Designing a minibinder against a DUF2481 domain-containing protein

This site on a DUF2481 domain-containing protein mixes aromatic rings with acidic and basic side chains on a mostly helical surface. The chemical problem is to cover the rings without leaving nearby polar groups stripped of water and short of partners.

Target sequence: MAVLEVTENKARQREIISYITNNDLPHNELKELQRELNQLMNRNTEEKKKDYWNKTIKRFIGNKQWNDITVAEFVEIRHAGVPGDAIADYFKIARSTIFNFTQRNKEEYHRRFNTGIYHKSKEFWND

Starting minibinder, 86 residues: MTKEEILAKFDEIIELAESKDDKKLLKDMKKEMKKIKNPEDIEKMGKLIEELEEAAKKYAKDGSKDYVNDQLDDILDFIDFAEKKQ

A model of the two together, with the target as the first chain:
């Protein structure tokens, strides 16, 4: 079982919380740290996920363009917890193109894709 | 909900979709969902369309597509799951 790594964003959040909790800070320093914490919690969570998804896709397929992607490669990306809209954004294609791909190749896609694996991997990213 | 009621709600959502690509996606998904006959799967279809309808209302209210995108993924995966059983 793979152990989830603490993201850089979450690591900074934990540093700020620990520092605030363990120190008696001047008011202006406390406010600045609370602003940073707020930004990390709200702004970068979605950007961090997107960055991770893009890196994950590139790890599986390197420099390949959409037209060169095999069903096996697409399934590996999905099984890593990458949602369909993130794949569409990566390749600059429509979501309907992804659906059509799964339908055009449905015999192989049905054999390879397991919804349970996708959701289990997705759970690790949403914690 | 009956299958006919579910598909009618799907038609309503298709009409509200903003882009031609979203309309095409939803039409193609509806075509595959029409083929589903298993009563348990039809019940799941009903829950999925209700969630998509809620996501569309949220999008109309505040412009966020994240919930819509999540529901579209769930429908994509549901179609795969249901088709495996046939």
């Amino acid at each position: 079982m793979a152990v989830l790594e603490v993201t850089e964003n979450k690591a900074r959040q934990r540093e700020i919380i620990s520092y605030i909790t363990n120190n008696d800070l001047p008011h202006n320093e406390l406010k600045e740290l609370q602003r940073e914490l707020n930004q990390l919690m709200n702004r970068n969570t979605e950007e961090k996920k997107k960055d991770y998804w893009n890196k994950t896709i590139k790890r599986f397929i390197g420099n390949k363009q959409w037209n060169d992607i095999t069903v096996a490669e697409f399934v590996e990306i999905r099984h890593a917890g990458v949602p369909g809209d993130a794949i569409a954004d990566y390749f600059k294609i429509a979501r309907s193109t992804i659906f059509n791909f799964t339908q055009r190749n449905k015999e192989e896609y049905h054999r390879r894709f397991n919804t349970g694996i996708y959701h289990k991997s997705k759970e690790f990213w949403n914690d | 909900m009956t299958k006919e009621e579910i598909l009618a709600k799907f038609d309503e959502i298709i009409e509200l979709a903003e882009s031609k690509d979203d309309k095409k996606l939803l039409k193609d998904m509806k075509k595959e969902m029409k083929k589903i006959k298993n009563p348990e799967d039809i019940e799941k279809m009903g829950k999925l369309i209700e969630e998509l309808e809620e996501a569309a209302k949220k999008y109309a209210k505040d412009g966020s597509k994240d919930y819509v995108n999540d529901q579209l993924d769930d429908i994509l995966d549901f179609i795969d799951f249901a088709e495996k059983k046939q």

All structures and binding effects here are predictions rather than measurements, and they may be mistaken.

The binder meets the target with two helices. Helix 2 gathers L25, D28, M29 and E32 around target F99. Helix 4 adds L76 and I79 to that cluster and presents acidic residues to target R78, R95, K106 and H110. Every substitution is in the binder, and each mutant is made from and compared with the working design, the best so far.

1. D to I at position 74 is far inferior by the score. The aspartate, on helix 4, only grazes target H119, yet the mutant has no reliably predicted binding arrangement. So faint a contact does not explain so large a loss.

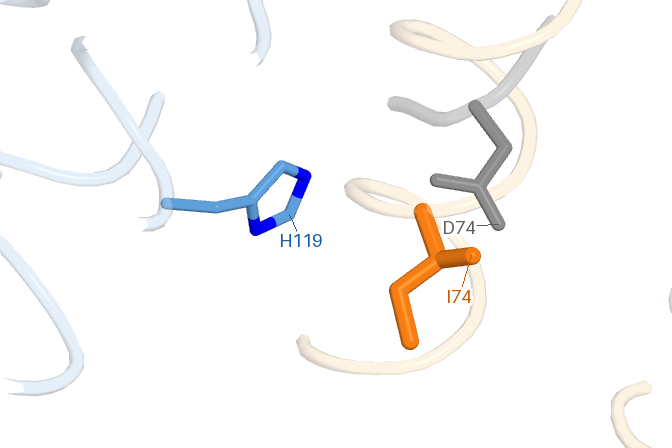
D to I at position 74 beside target H119, with the old side chain gray, the new one orange and target residues blue. Dashes in these pictures mark polar contacts in a single prediction; the text follows the consensus of the predictions, so the two can differ.

2. D to K at position 80 is expected to give a much weaker binder. This helix 4 aspartate lies against target Y109 and hydrogen-bonds to H110; with lysine, the binder cannot be placed with confidence. A long, positive side chain may fit poorly between these rings, near the target's own K106.

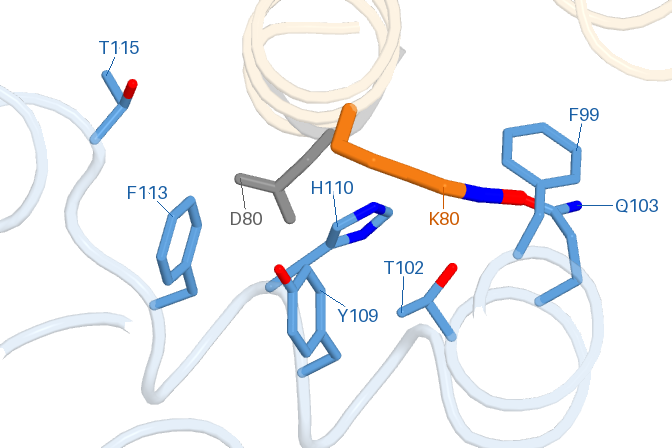
D to K at position 80, with target T102, Q103, Y109 and H110.

3. With D to M at position 77, the mutant is inferior by the score. The helix 4 aspartate forms a salt bridge with target R78 and touches F113. Methionine keeps target F113 and reaches T115 and Y118, but gives up the bridge. Binder D21 and M29 also lose contacts with target S96 and F99, respectively. The added nonpolar contact apparently does not repay these losses.

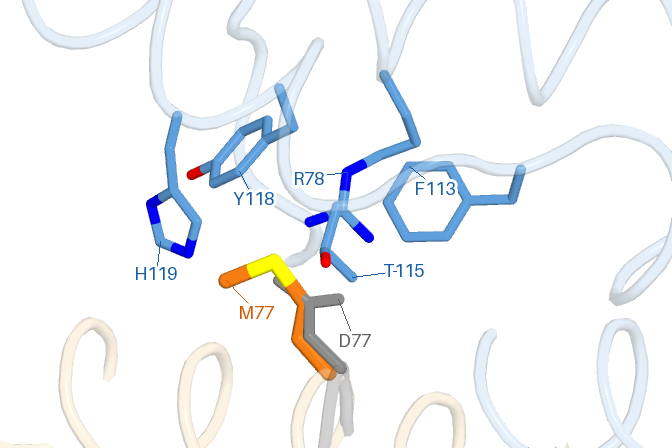
D to M at position 77, with target R78, F113, T115 and Y118.

4. Pairing D to N at position 21 with E to D at position 83 yields an expected weaker binder. D21 on helix 2 hydrogen-bonds to target S96, while E83 on helix 4 engages target K106 and H110. The mutant's placement is uncertain, and either the lost charge or the shortened reach could be responsible.

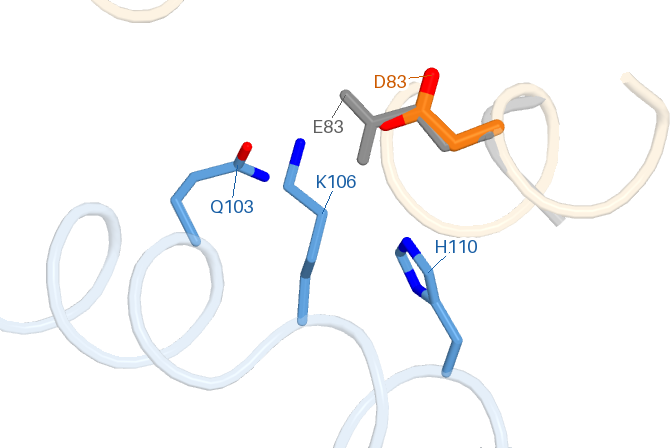
E to D at position 83, overlaid on the earlier design's pose, with target Q103, K106 and H110.

5. E to M at position 32 together with E to L at position 83 is far inferior by the score. Both glutamates form salt bridges with target K106, and no dependable complex emerges with their nonpolar replacements. Removing both partners of that lysine at once may be the cost.

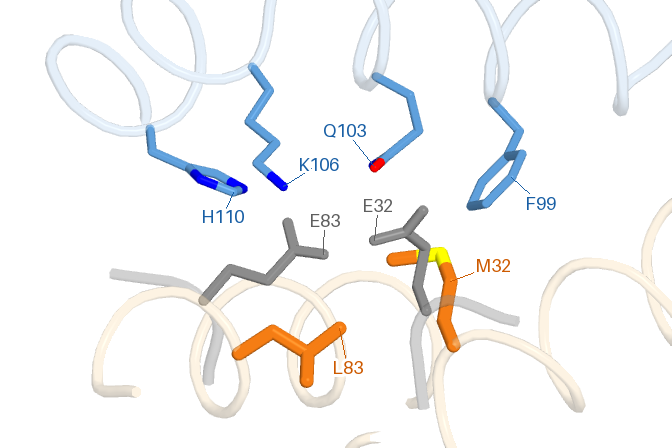
E to M at position 32 and E to L at position 83, with target F99, Q103, K106 and H110.

6. A weaker binder is expected from D to E at position 28. The aspartate rests against target F99. Glutamate keeps the charge and adds just a methylene group, yet leaves the binding geometry unresolved. The contacts offer no clear reason, and the starting sequence remains the working design.

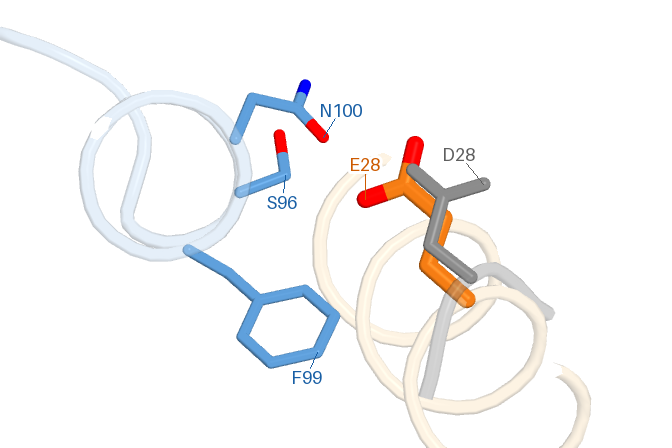
D to E at position 28, with target S96, F99 and N100.

7. D to T at position 80 with E to K at position 83 is superior by the score, and both are carried forward. Threonine stays against target Y109 and trades the hydrogen bond to H110 for bonds to T102 and Q103. Lysine gives up the glutamate's links to target K106 and H110 and finds no steady partner. Elsewhere, binder D74 and D77 gain hydrogen bonds to target H119 and Y109, respectively, and binder F81 meets target H110. Binder D21 and K84 lose hydrogen bonds, and binder D73 leaves target P83. A short hydroxyl side chain plausibly suits position 80, but neither substitution is tested alone.

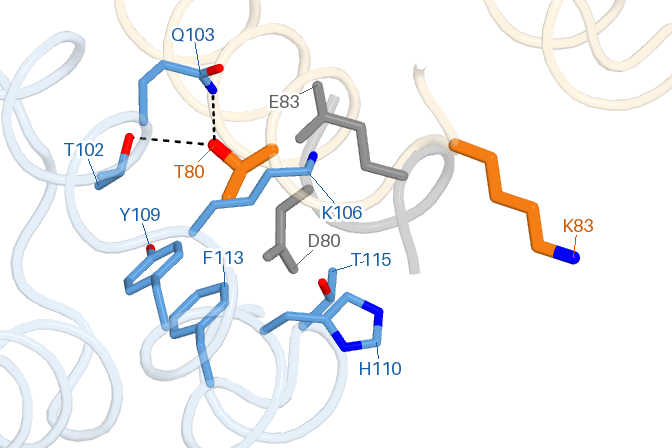
D to T at position 80 and E to K at position 83, with target T102, Q103, K106, Y109 and H110.

8. The mutant with E to Y at position 32 and F to T at position 81 is expected to be a much weaker binder. In the working design, E32 touches target F99, and F81 on helix 4 lies against target H110 and F113. The mutant has no trustworthy placement. Threonine probably cannot cover the surface that a phenyl ring does, though the bulky tyrosine may also interfere.

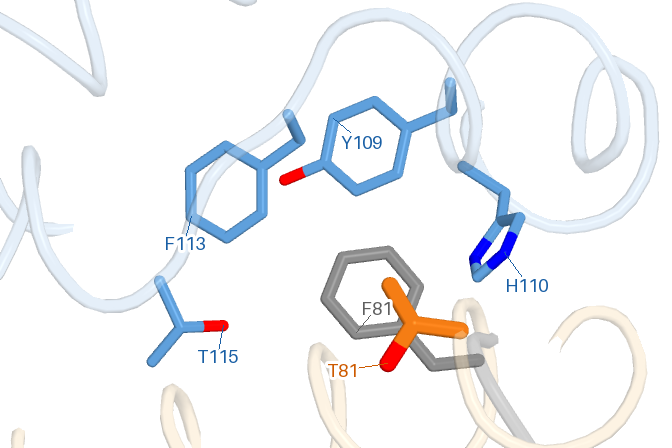
F to T at position 81, with target Y109, H110, F113 and T115.

9. L to M at position 76 is superior by the score and joins the working design. Both side chains contact target F99 and T102, so no new partner explains the gain. Methionine is unbranched and more flexible than leucine, and may mold itself better to the same surface.

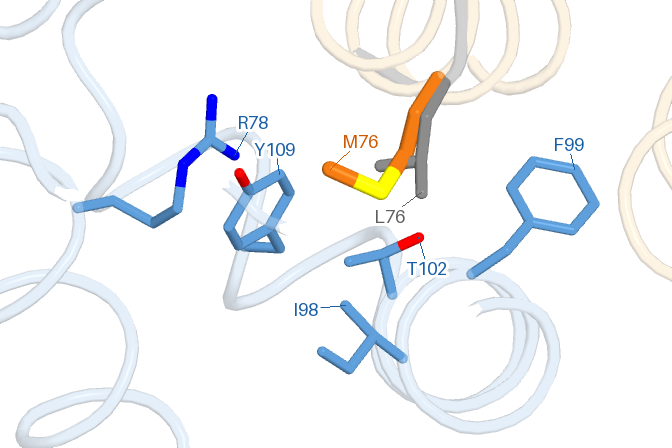
L to M at position 76, with target I98, F99 and T102.

10. D to K at position 28 leaves the score essentially level and is not kept. Aspartate now hydrogen-bonds to target N100 besides touching F99. Lysine touches both without the hydrogen bond, and binder T80 gains contact with target H110. Since charge reversal is tolerated here, whereas glutamate is inferior in the starting design, neither charge nor length alone accounts for this position.

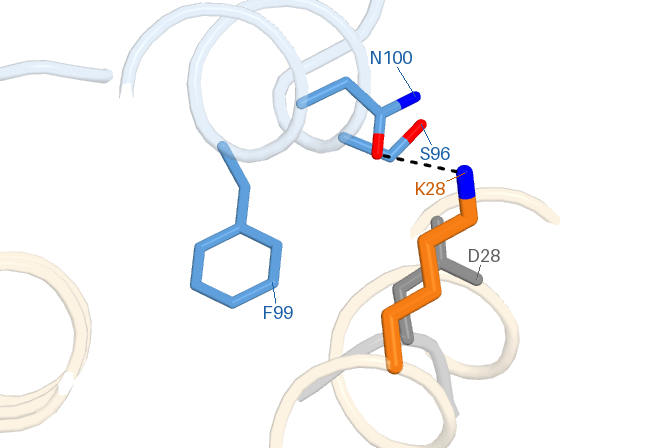
D to K at position 28, with target S96, F99 and N100.

11. Combining E to M at position 32 with N to D at position 69 is far inferior by the score. Methionine preserves the contact with target F99. N69, on helix 4, hydrogen-bonds to both target D85 and R95; aspartate forms a salt bridge with the arginine but puts negative charge beside the target's acid. An amide can donate as well as accept hydrogen bonds, which may suit this oppositely charged pair better, although position 32 could share the blame.

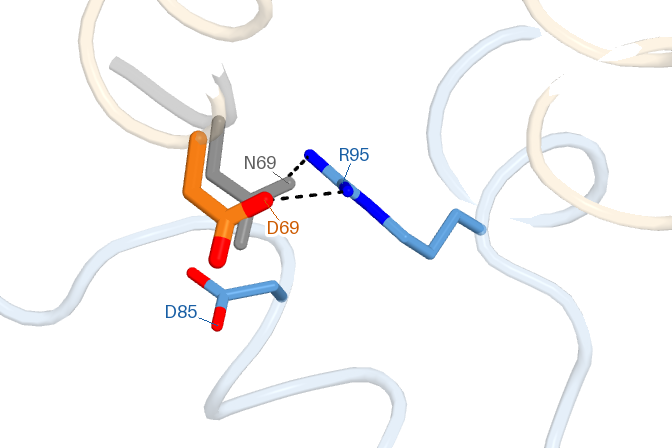
N to D at position 69, with target D85 and R95.

12. D to L at position 77 with F to Y at position 81 is expected to give a much weaker binder. Leucine can reproduce neither the aspartate's salt bridge to target R78 nor its hydrogen bond to Y109. Tyrosine adds a hydroxyl to the ring that meets target H110 and F113. No convincing complex is predicted, but the loss agrees with mutant 3 in suggesting a need for the acid at position 77.

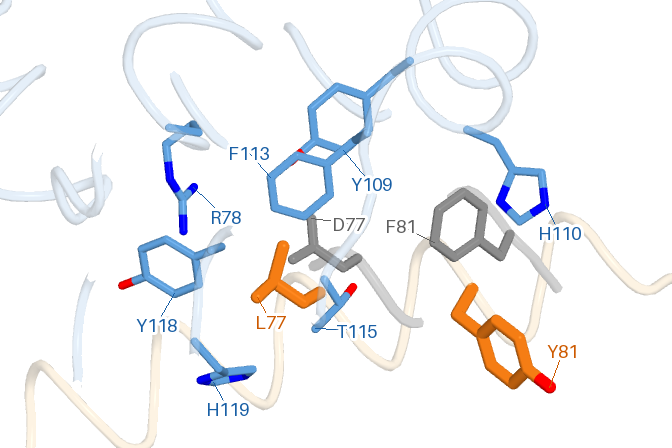
D to L at position 77 and F to Y at position 81, with target R78, Y109, H110 and F113.

13. The mutant carrying D to Y at position 73 and K to Y at position 84, both on helix 4, is far inferior by the score. D73 forms a salt bridge with target R95 and hydrogen-bonds to target Y118 and the G84 backbone. Tyrosine keeps the backbone bond, adds one to target D85 and reaches I98, but forfeits the bridge and the Y118 bond. At binder position 84, tyrosine adds target K106 to the existing contacts with E107 and H110. The lost ion pair may outweigh the extra packing, even though binder D22 now pairs with target R95.

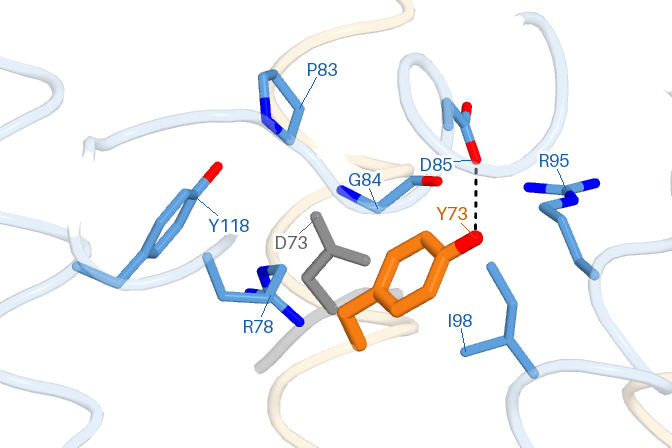
D to Y at position 73, with target G84, D85, R95, I98 and Y118.

14. M to L at position 29 with D to N at position 73 is expected to make a much weaker binder. Leucine still touches target F99. Asparagine retains the hydrogen bonds to target G84 and Y118 but not the salt bridge to R95, which again pairs with binder D22. Binder N69 and D74 also lose their hydrogen bonds to target D85 and H119. Because asparagine nearly matches aspartate in shape, charge at position 73 seems important, though the leucine's effect is not separated.

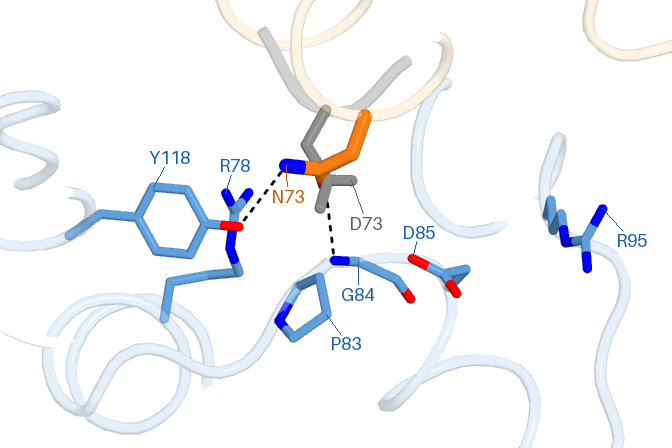
D to N at position 73, with target P83, G84, R95 and Y118.

15. E to R at position 32 plus D to S at position 73 is far inferior by the score. With no secure model of the complex, we can reason only from the old contacts. Serine lacks the charge to pair with target R95, and arginine brings a reversed charge to the position beside target F99. Either could contribute.

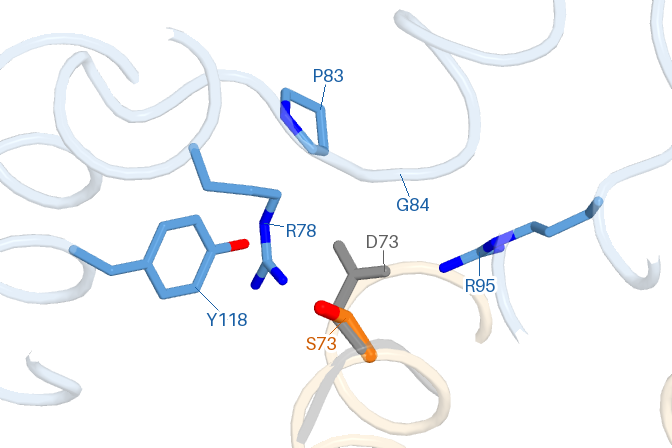
D to S at position 73, overlaid on the earlier design's pose, with target G84, R95 and Y118.

16. From M to F at position 29 and E to L at position 32, a much weaker binder is expected. Both original side chains lie against target F99, and the mutant's placement is doubtful. A rigid ring and a branched chain may fit there less well than two flexible chains, despite their hydrophobicity.

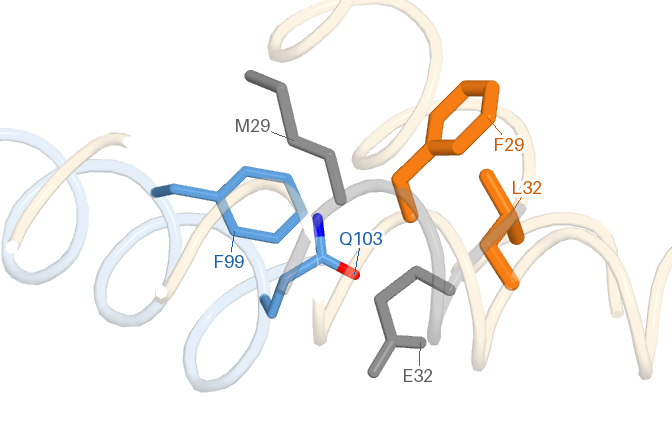
M to F at position 29 and E to L at position 32, overlaid on the earlier design's pose, with target F99 and Q103.

17. L to D at position 25 with D to W at position 77 is far inferior by the score. L25 covers target R95, S96 and F99, while D77 pairs with target R78. The mutant settles into no clear binding mode. It puts a charge into a packing position and a large ring in place of a salt bridge, and either might be enough.

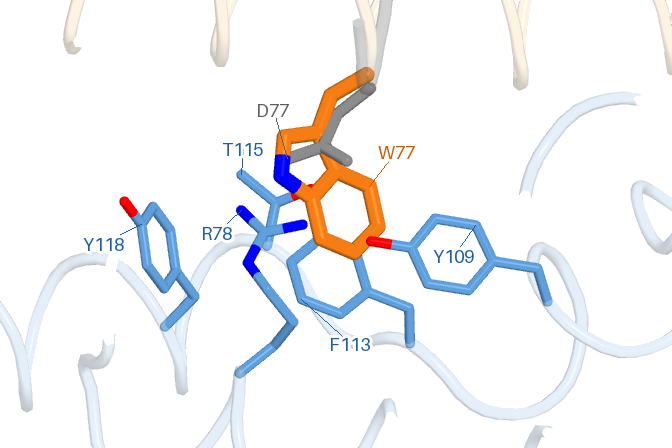
D to W at position 77, overlaid on the earlier design's pose, with target R78, Y109 and F113.

18. D to N at position 66 with K to E at position 84 is about equal by the score, and neither is kept. Asparagine, on helix 4, removes a negative charge near target E46 and only brushes that residue. Glutamate retains the lysine's contacts with target E107 and H110 and adds K106. Either these charges matter little or their effects cancel.

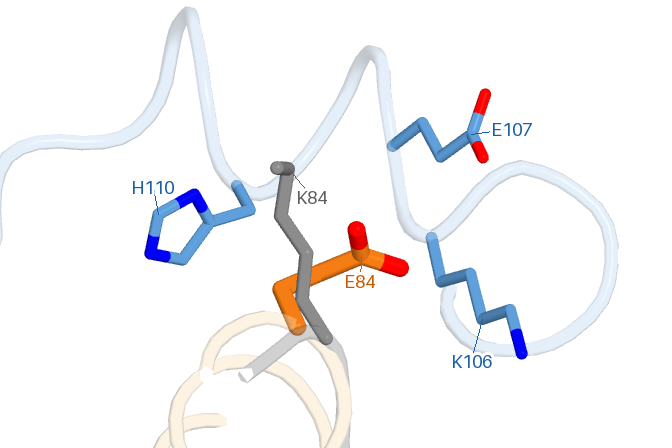
K to E at position 84, with the old binder overlaid on the new pose, beside target K106, E107 and H110.

19. K to A at position 84 is expected to give a much stronger binder and is kept. Lysine lies against target E107 and H110, whereas alanine meets K106 and H110. Binder T80 gains packing against target T102, and binder F81 spreads onto target Y109 and T115. A small, helix-favoring residue may let this end of helix 4 sit closer, which would also fit the lack of gain in the mutants carrying glutamate or tyrosine here.

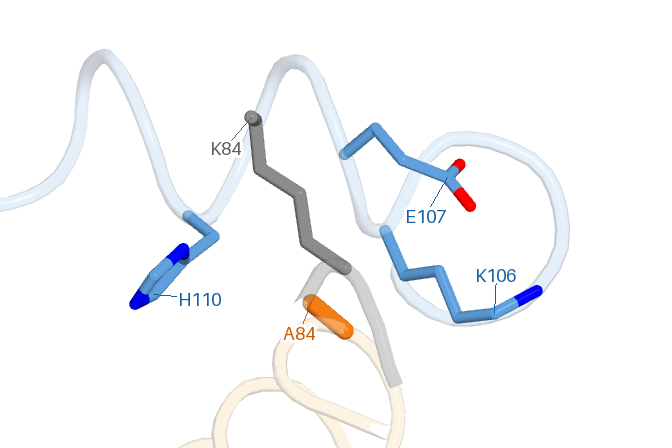
K to A at position 84, with target K106, E107 and H110.

Mutant 19 is the best design of the series, far superior to the start by the score and with a confidently predicted interface. It carries L to M at position 76, D to T at position 80, E to K at position 83 and K to A at position 84.

Final sequence: MTKEEILAKFDEIIELAESKDDKKLLKDMKKEMKKIKNPEDIEKMGKLIEELEEAAKKYAKDGSKDYVNDQLDDIMDFITFAKAKQ

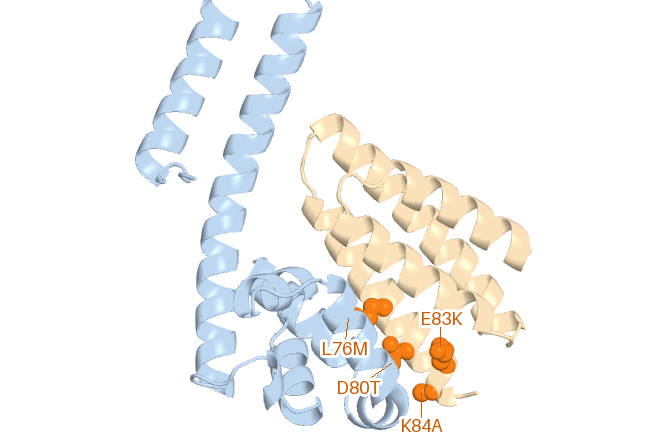
The whole final complex, with the target pale blue, the binder pale orange and side chains that differ from the start as orange spheres.

The predictions favor a binder that surrounds target F99 with aliphatic side chains, here L25, M29, M76 and I79, with methionine preferred to leucine at position 76. Beside this cluster they favor matched polar groups: aspartate at 73 for target R95, aspartate at 77 for target R78 and Y109, a neutral amide at 69 between target D85 and R95, and aspartate at 74 facing target H119. The evidence for positions 69 and 73 comes only from paired substitutions.

Toward the end of helix 4, the predictions favor threonine at 80 for target T102 and Q103, together with lysine at 83, which in the final complex reaches target Q103 and K106. They also favor phenylalanine at 81 against target Y109, H110 and F113, and a small side chain at 84. They disfavor removing the acids at 73, 74 or 77, lysine at 80 and glutamate at 28. Every mutant replacing binder L25, M29 or E32 is also far inferior by the score, always with a second substitution, so the cautious choice is to keep all three.